# Substitutions in a minibinder against a YbaK domain protein

The target is a YbaK/aminoacyl-tRNA synthetase-associated domain-containing protein: MLRQKTQMKSFDYLKDKGIQFEAVYLKEVPRTAQDVERLFGCPLEQVLKTLLFIGEKNPILTVLSGDKKVSLKKLENLTGQKVLRMAKPNEVKELTGYPVGGVCPFAIDNDTIQKVIDEKVFTLENVNIGSGKAEIGIELASEDLKRIWDGKILNISE

The starting binder has 80 residues: MKEKLKKLLEIIENGAIFFFVNGKVTIVYTDKNGKTKSITMPEDKFWDLVQLLMKEFGFDFESIYIQYELSQEAAEEAKQ

Computed backbone of the complex, before any changes:
């Protein structure tokens, strides 16, 4: 597994951390949740989504299973700030360096972002995270994801 | 306002296709009569409406983000 582009900072970050991962090249970009399951060939819950929110204090990057929704109430209570809105696409790019639909939760050169992952992610054996491109997934063990996670692990889903 | 937002939500959930070009979004959908329709609006206005959908109905717009990314990658491949 095999083929990876040398200029993808997400791959470089994971290699530097010594993480075994698999690049998953999709035949087409999924447009719906049903497309995600069909194209990845796995349950939607294993394909994580990475969403950026604009908080009143600082931006909040959230990671959770594809079949769950962010609870704004839990997120506000656990981060200690109001969530003003979901970030617009240009803000996602400006704040994270990644385009929307492909955000990788790692290799983000912006210390103002508070990173939060939903604790239910770690009940899974394997997960897929964003790579920086919507047509390429990164499959890795959830245990390895937990080991290198540099943010908070909280109950933020509903 | 909520009735108009509910209509937009129905359009999106019934398989609307989004094209993001030159600061505008065109939403292509099939109406209740089986006819193909389109709506074009400024991109900023569209994202404001999607924020309202999230607030009012808990709408998760991940699929729209994916279609946005597709539009941007196609545009970058077409130029230097």
């Amino acid at each position: 597994m095999l083929r990876q582009k040398t200029q993808m900072k997400s791959f470089d970050y994971l290699k530097d951390k010594g993480i075994q991962f698999e690049a998953v090249y999709l035949k087409e970009v999924p447009r719906t949740a049903q497309d995600v399951e069909r194209l990845f060939g796995c349950p939607l819950e294993q394909v994580l989504k990475t969403l950026l929110f604009i908080g009143e204090k600082n931006p909040i990057l959230t990671v959770l299973s594809g079949d769950k929704k962010v609870s704004l109430k839990k997120l506000e209570n656990l981060t200690g700030q109001k969530v003003l809105r979901m970030a617009k696409p240009n803000e996602v790019k400006e704040l994270t360096g990644y385009p929307v639909g492909g955000v990788c939760p790692f290799a983000i050169d912006n210390d103002t972002i508070q990173k939060v992952i939903d604790e239910k992610v770690f009940t899974l054996e394997n997960v897929n995270i964003g790579s920086g491109k919507a047509e390429i997934g990164i499959e890795l063990a959830s245990e390895d994801l937990k080991r290198i996670w540099d943010g908070k692990i909280l109950n933020i889903s509903e | 306002m909520k009735e108009k937002l509910k209509k937009l939500l129905e359009i999106i959930e019934n398989g609307a296709i989004f094209f993001f070009v030159n600061g505008k979004v065109t939403i292509v959908y099939t109406d209740k009569n089986g006819k193909t329709k389109s709506i074009t609006m400024p991109e900023d206005k569209f994202w404001d409406l999607v924020q309202l959908l999230m607030k009012e109905f808990g709408f998760d717009f991940e699929s729209i983000y994916i279609q946005y990314e597709l539009s941007q990658e196609a545009a970058e491949e077409a130029k230097q």

All structures and outcomes here come from computation, and none has been measured experimentally.

The target offers a nonpolar patch around L51, F53, M86, P89 and V100, with accessible backbone along residues 83 to 87. The site also includes positively charged K49, K69 and K88, a loop carrying V29 to T32, and acidic E135. The binder approaches with helices 2 and 3 and the loop between them. Each trial modifies the template, meaning the best design so far.

## Trial 1: D to F at position 48, I to V at 66, L to R at 70

This variant is predicted to bind about as well as the template, which stays. In helix 3, V66 trades target P30 for V29 and G101, and R70 adds a salt bridge to target E135. F48, in helix 2, finds no lasting partner. The new contacts bring no net gain.

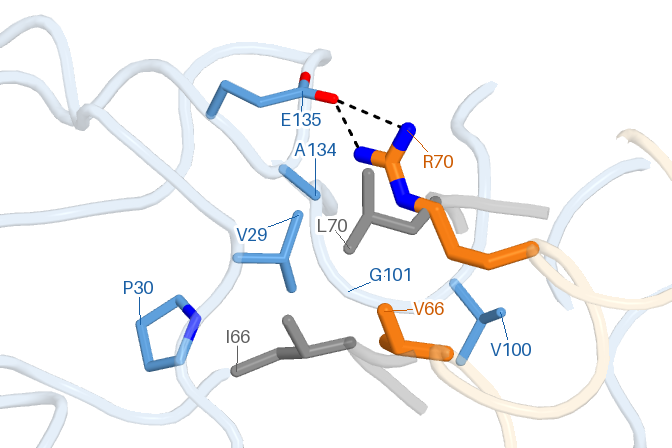
I to V at 66 and L to R at 70 near target V29, G101 and E135, with old side chains gray, new ones orange and target residues blue. Dashes in these pictures mark polar contacts in a single prediction; the text goes by what most predictions agree on, which may be fewer bonds.

## Trial 2: E to K at position 69

Predicted binding is essentially unchanged, and the template keeps E69. The glutamate rests against target P99, whereas lysine only grazes P99 and V100, suggesting that this contact contributes little.

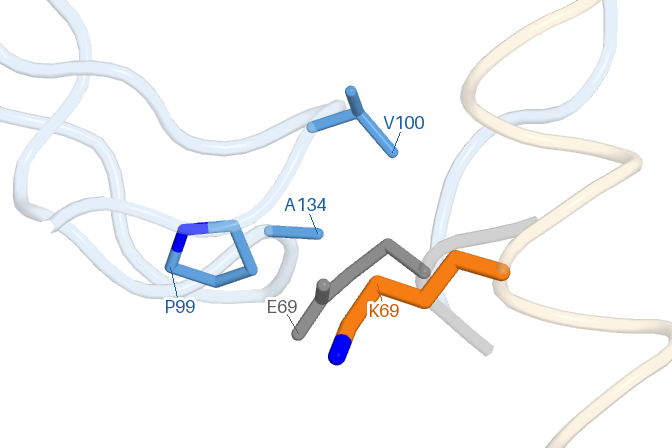
E to K at 69 beside target P99 and V100.

## Trial 3: G to D at position 58, Y to V at 65, L to Y at 70

The combination is predicted to bind worse and is dropped. In the template, the G58 backbone hydrogen-bonds to target K69, and L70 touches target V29. Binder Y65 lies against target M86, P89 and V100 while bonding to the A87 backbone. Valine could hardly replace that ring, but the variant cannot be placed reliably, and any of the substitutions might be responsible.

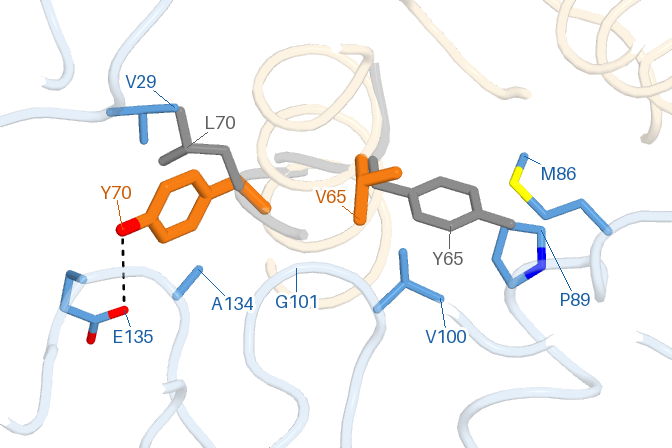
Y to V at 65 and L to Y at 70 with target V29, M86, P89 and V100.

## Trial 4: L to S at position 70

Serine makes little difference to predicted binding and is not retained. It gives up most of leucine's contact with target V29, so a large nonpolar side chain seems dispensable here.

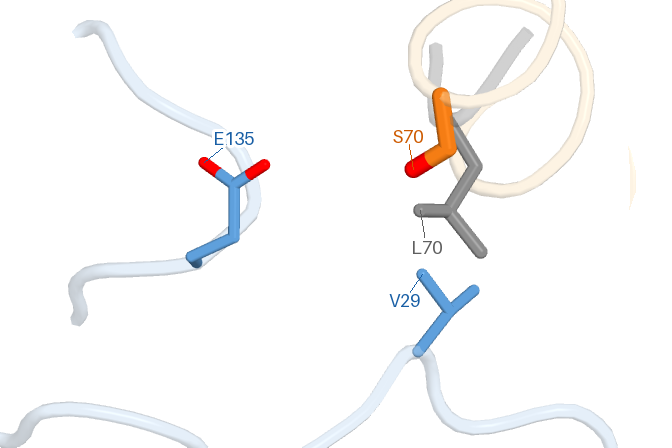
L to S at 70 near target V29 and E135.

## Trial 5: I to N at position 17

The prediction is about level with the template, which stands. In binder strand 1, isoleucine has no persistent target contact, and asparagine just brushes target R31. Backbone hydrogen bonds appear elsewhere, to target R31 and K69, without evident benefit.

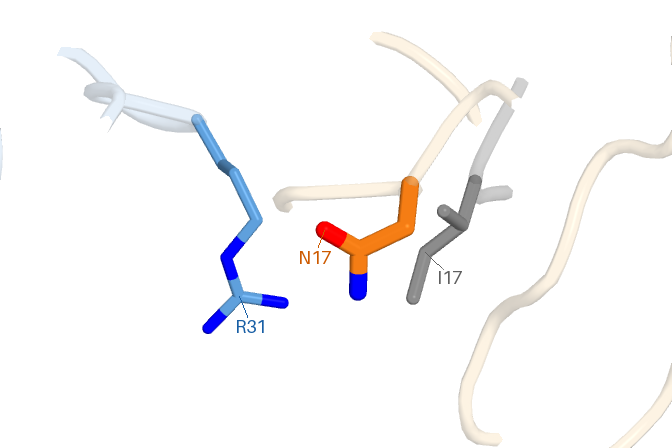
I to N at 17 near target R31.

## Trial 6: E to R at position 73

With arginine, the design is predicted to bind far better and becomes the template. Binder E73, in helix 3, sits close to target E135, putting two negative charges together. R73 forms a salt bridge with that same residue. Turning repulsion into attraction probably explains the large gain.

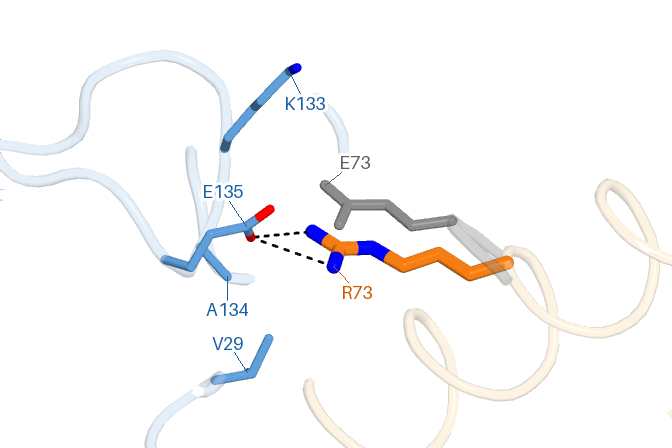
E to R at 73 beside target V29 and E135.

## Trial 7: Y to Q at position 68

This substitution is predicted to bind worse, so Y68 remains. Its ring lies against target P89, a favorable kind of partner for aromatics, while glutamine holds no stable contact. The binder also shifts, and its D44 and W47 lose touch with target K88.

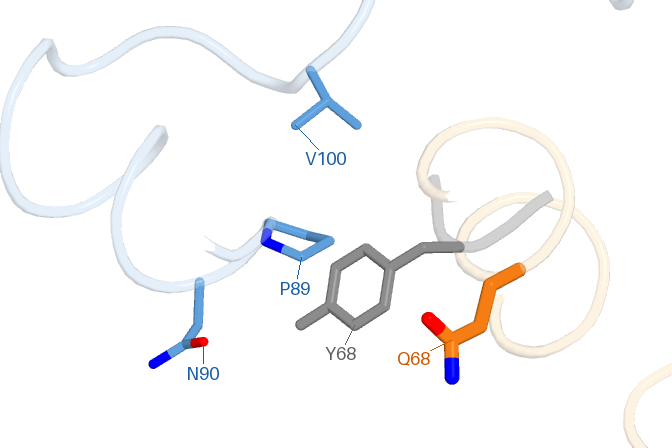
Y to Q at 68 near target P89 and V100.

## Trial 8: Q to I at position 51

Predicted binding worsens, and isoleucine is discarded. Binder Q51, in helix 2, touches target R85 and M86 and hydrogen-bonds to the M86 backbone. Isoleucine keeps only the R85 contact. Its side chain cannot hydrogen-bond, a likely reason for the loss.

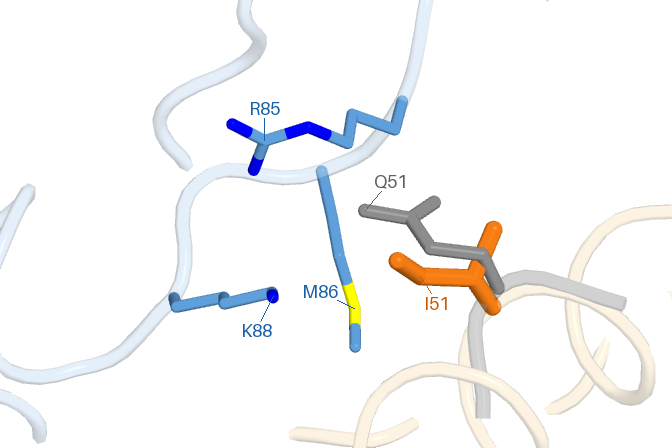
Q to I at 51 beside target R85 and M86.

## Trial 9: Q to N at position 51

The asparagine variant is predicted to bind better and is carried forward. It preserves the contact with target R85 and the bond to the M86 backbone, though it no longer packs against M86. The shorter amide may fit more comfortably, but no added contact explains the gain.

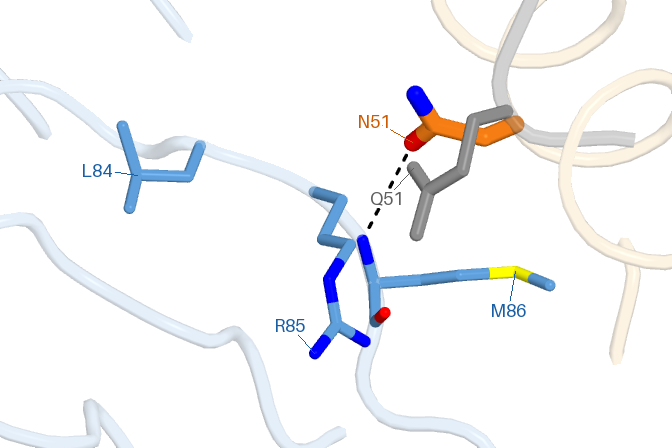
Q to N at 51 alongside target L84, R85 and M86.

## Trial 10: Y to Q at position 68, with N51 present

On this template too, glutamine is predicted to bind worse and is rejected. This time it maintains contact with target P89. Merely reaching the proline thus seems insufficient, and tyrosine's broad face may be what matters.

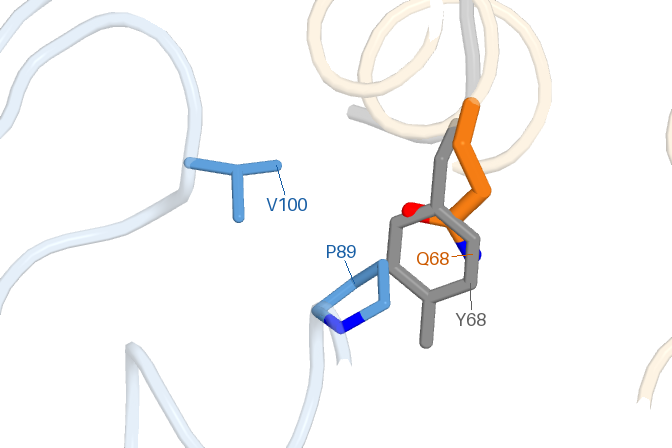
Y to Q at 68 with target P89 and V100.

## Trial 11: N to L at position 51

Leucine makes predicted binding far worse, so N51 stays. No dependable bound arrangement emerges. Leucine resembles asparagine in size but lacks the amide that bonds to the target M86 backbone. Together with the isoleucine result, this suggests a need for polarity.

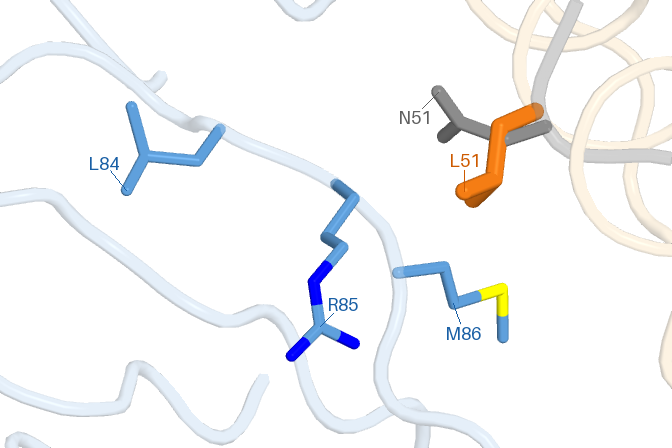
N to L at 51 near target R85 and M86.

## Trial 12: K to T at position 55

Binding is predicted to be much the same, leaving the template as it is. Binder K55 hydrogen-bonds to the target L84 backbone, while threonine only skims target L72. That bond appears expendable, perhaps because fixing a flexible lysine has its own cost.

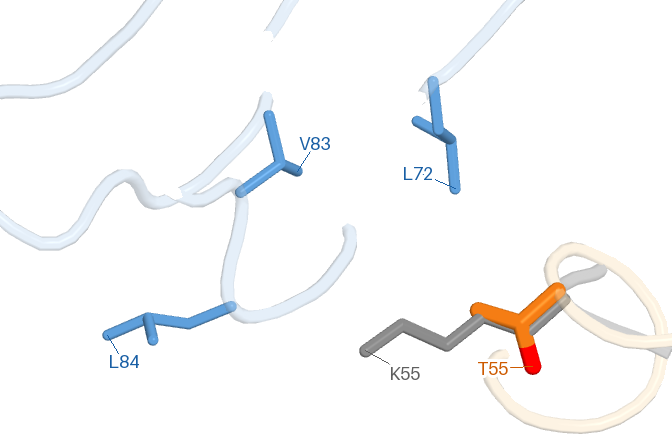
K to T at 55 near target L72, V83 and L84.

## Trial 13: F to H at position 61, I to Y at 66, Q to I at 67

Together these helix 3 substitutions are predicted to bind far worse, and none is kept. H61 retains target M86 but loses L51. Y66 exchanges target R31 for P30 and A134, while position 67 stays marginal. A polar ring on the nonpolar patch or excess bulk at 66 could be costly, but their effects cannot be separated.

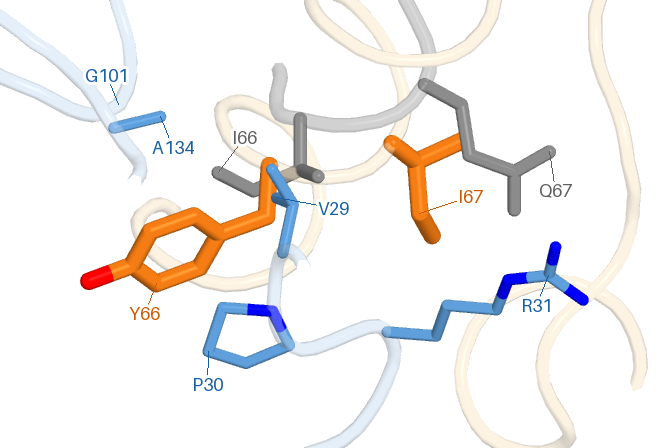
I to Y at 66 and Q to I at 67 near target V29, P30, R31 and A134.

## Trial 14: I to L at position 12

The design is predicted to bind worse, and I12 is retained. Neither side chain, in helix 1, makes sustained contact with the target. Yet binder W47 and V50 lose target M86, and binder F61 loses target L51, so the effect may travel through the binder's own packing.

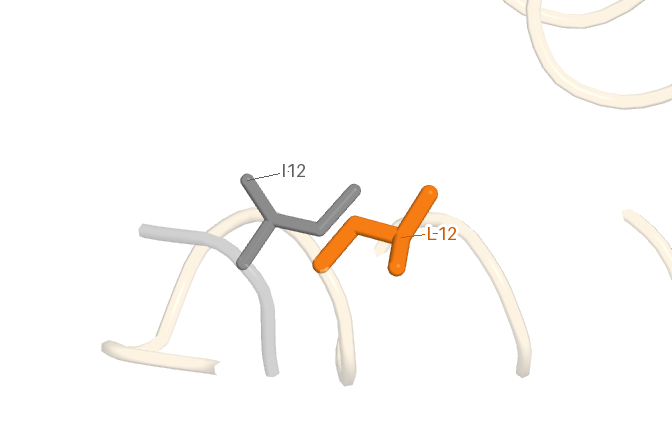
I to L at 12, with no target residue close enough to show.

## Trial 15: D to L at position 60

Predicted binding is far worse, and the template keeps D60. This loop aspartate forms a salt bridge with target K49. Leucine instead touches target L51 and V70, and binder N51 loses its hydrogen bond to the target backbone. Added nonpolar contact apparently cannot repay these polar losses.

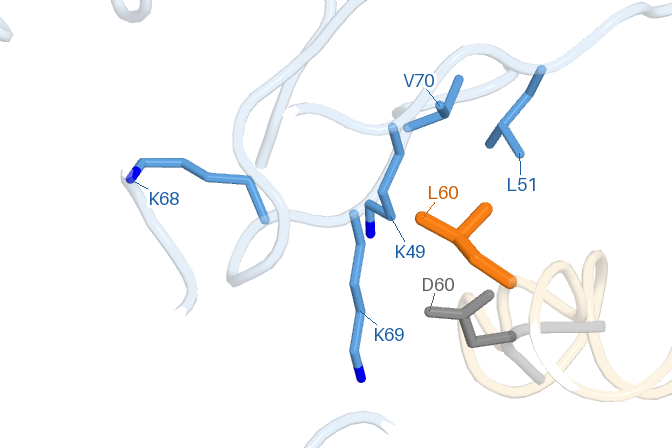
D to L at 60 among target K49, L51 and V70.

## Trial 16: F to I at position 18, I to L at 66, L to A at 70

This set is predicted to bind better, and all three substitutions enter the template. L66 leaves target V29 and G101 for T32 while keeping R31. A70 also keeps R31 and releases V29, and I18, in strand 1, comes just within reach of R31. Elsewhere, binder M54 trades target M86 for L72 and R85. The gain may reflect a better overall fit and cannot be assigned to one substitution.

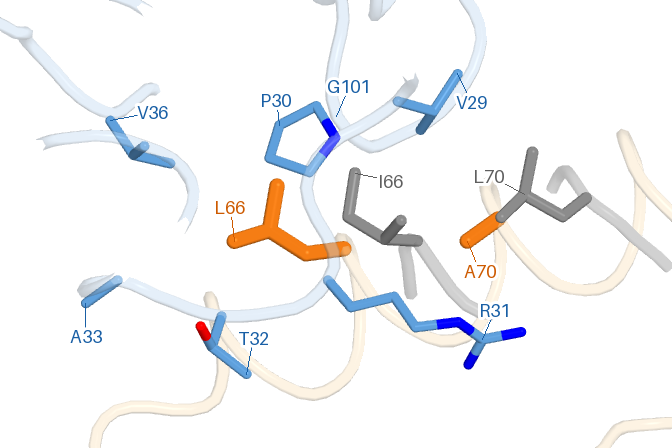
I to L at 66 and L to A at 70 beside target V29, R31 and T32.

## Trial 17: I to E at position 17, M to L at 54, A to L at 70

No clear change in binding is predicted, so the template stands. L54 holds target F53 and R85 but loses L72, L70 regains target V29, and E17 remains peripheral. The effects may be small or may cancel.

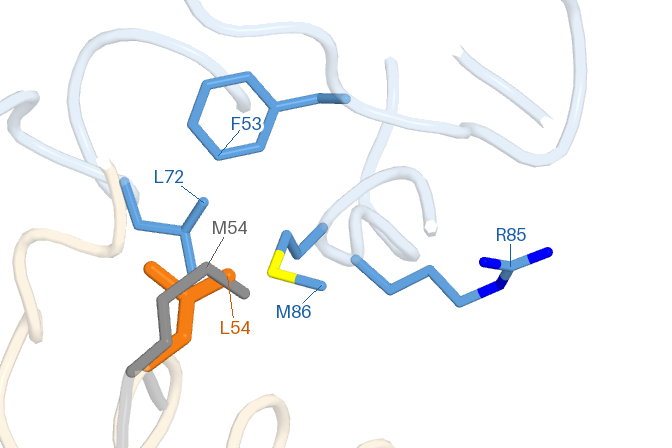
M to L at 54 among target F53, L72 and R85.

## Trial 18: Y to N at position 65, L to F at 66, E to I at 69

The variant is predicted to bind worse and is set aside. Binder Y65 touches target L51, M86, V92 and V100 and bonds to the L52 and A87 backbones, whereas asparagine keeps only V100. F66 spreads onto target P30, V36 and G101, and I69 swaps target A134 for V29. Losing tyrosine is a plausible cause, though it is not tested alone.

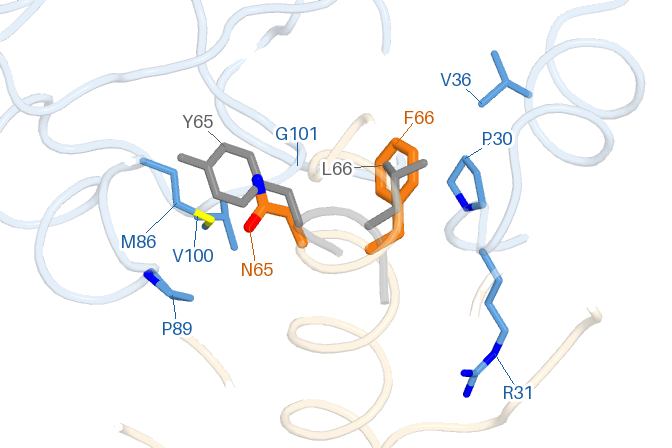
Y to N at 65 and L to F at 66 with target R31, M86 and V100.

## The resulting design

The best design comes from trial 16 and carries I18, N51, L66, A70 and R73. It is predicted to bind far better than the start, with a confidently modelled interface.

Its sequence is: MKEKLKKLLEIIENGAIIFFVNGKVTIVYTDKNGKTKSITMPEDKFWDLVNLLMKEFGFDFESIYLQYEASQRAAEEAKQ

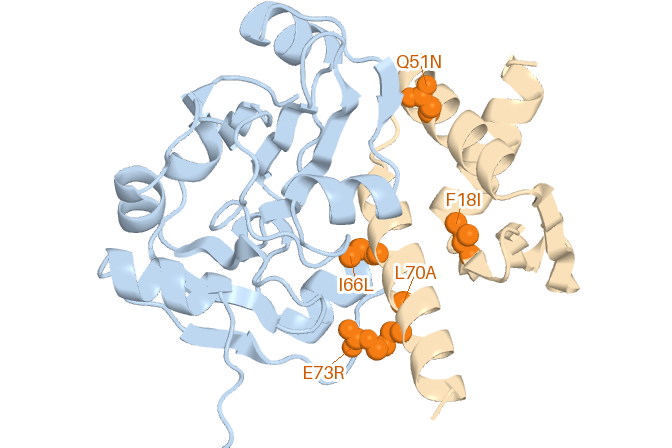
The final complex, with the target pale blue, the binder pale orange and side chains that differ from the start as orange spheres.

## What this target wants from a binder

The predictions favor complementary charges: arginine at binder position 73 facing target E135, and aspartate at 60 facing target K49. At binder position 51 they favor an amide, preferably asparagine, beside target R85 and M86, although its backbone hydrogen bond is not seen in the final model.

They also favor tyrosine at 68 against target P89. Binder F61 and Y65 cover the nonpolar patch and appear worth keeping, on evidence from combined substitutions. Binder W47 and M54 add further packing, and L66 with A70 suits the target's R31 loop in the combination tried. Positions 17, 55, 69 and 70 seem tolerant.

The predictions argue against an acid at 73, aliphatic replacements at 51 or 60, and trading the helix 3 aromatics for smaller side chains. Even a conservative substitution away from the interface, as at position 12, can weaken predicted binding.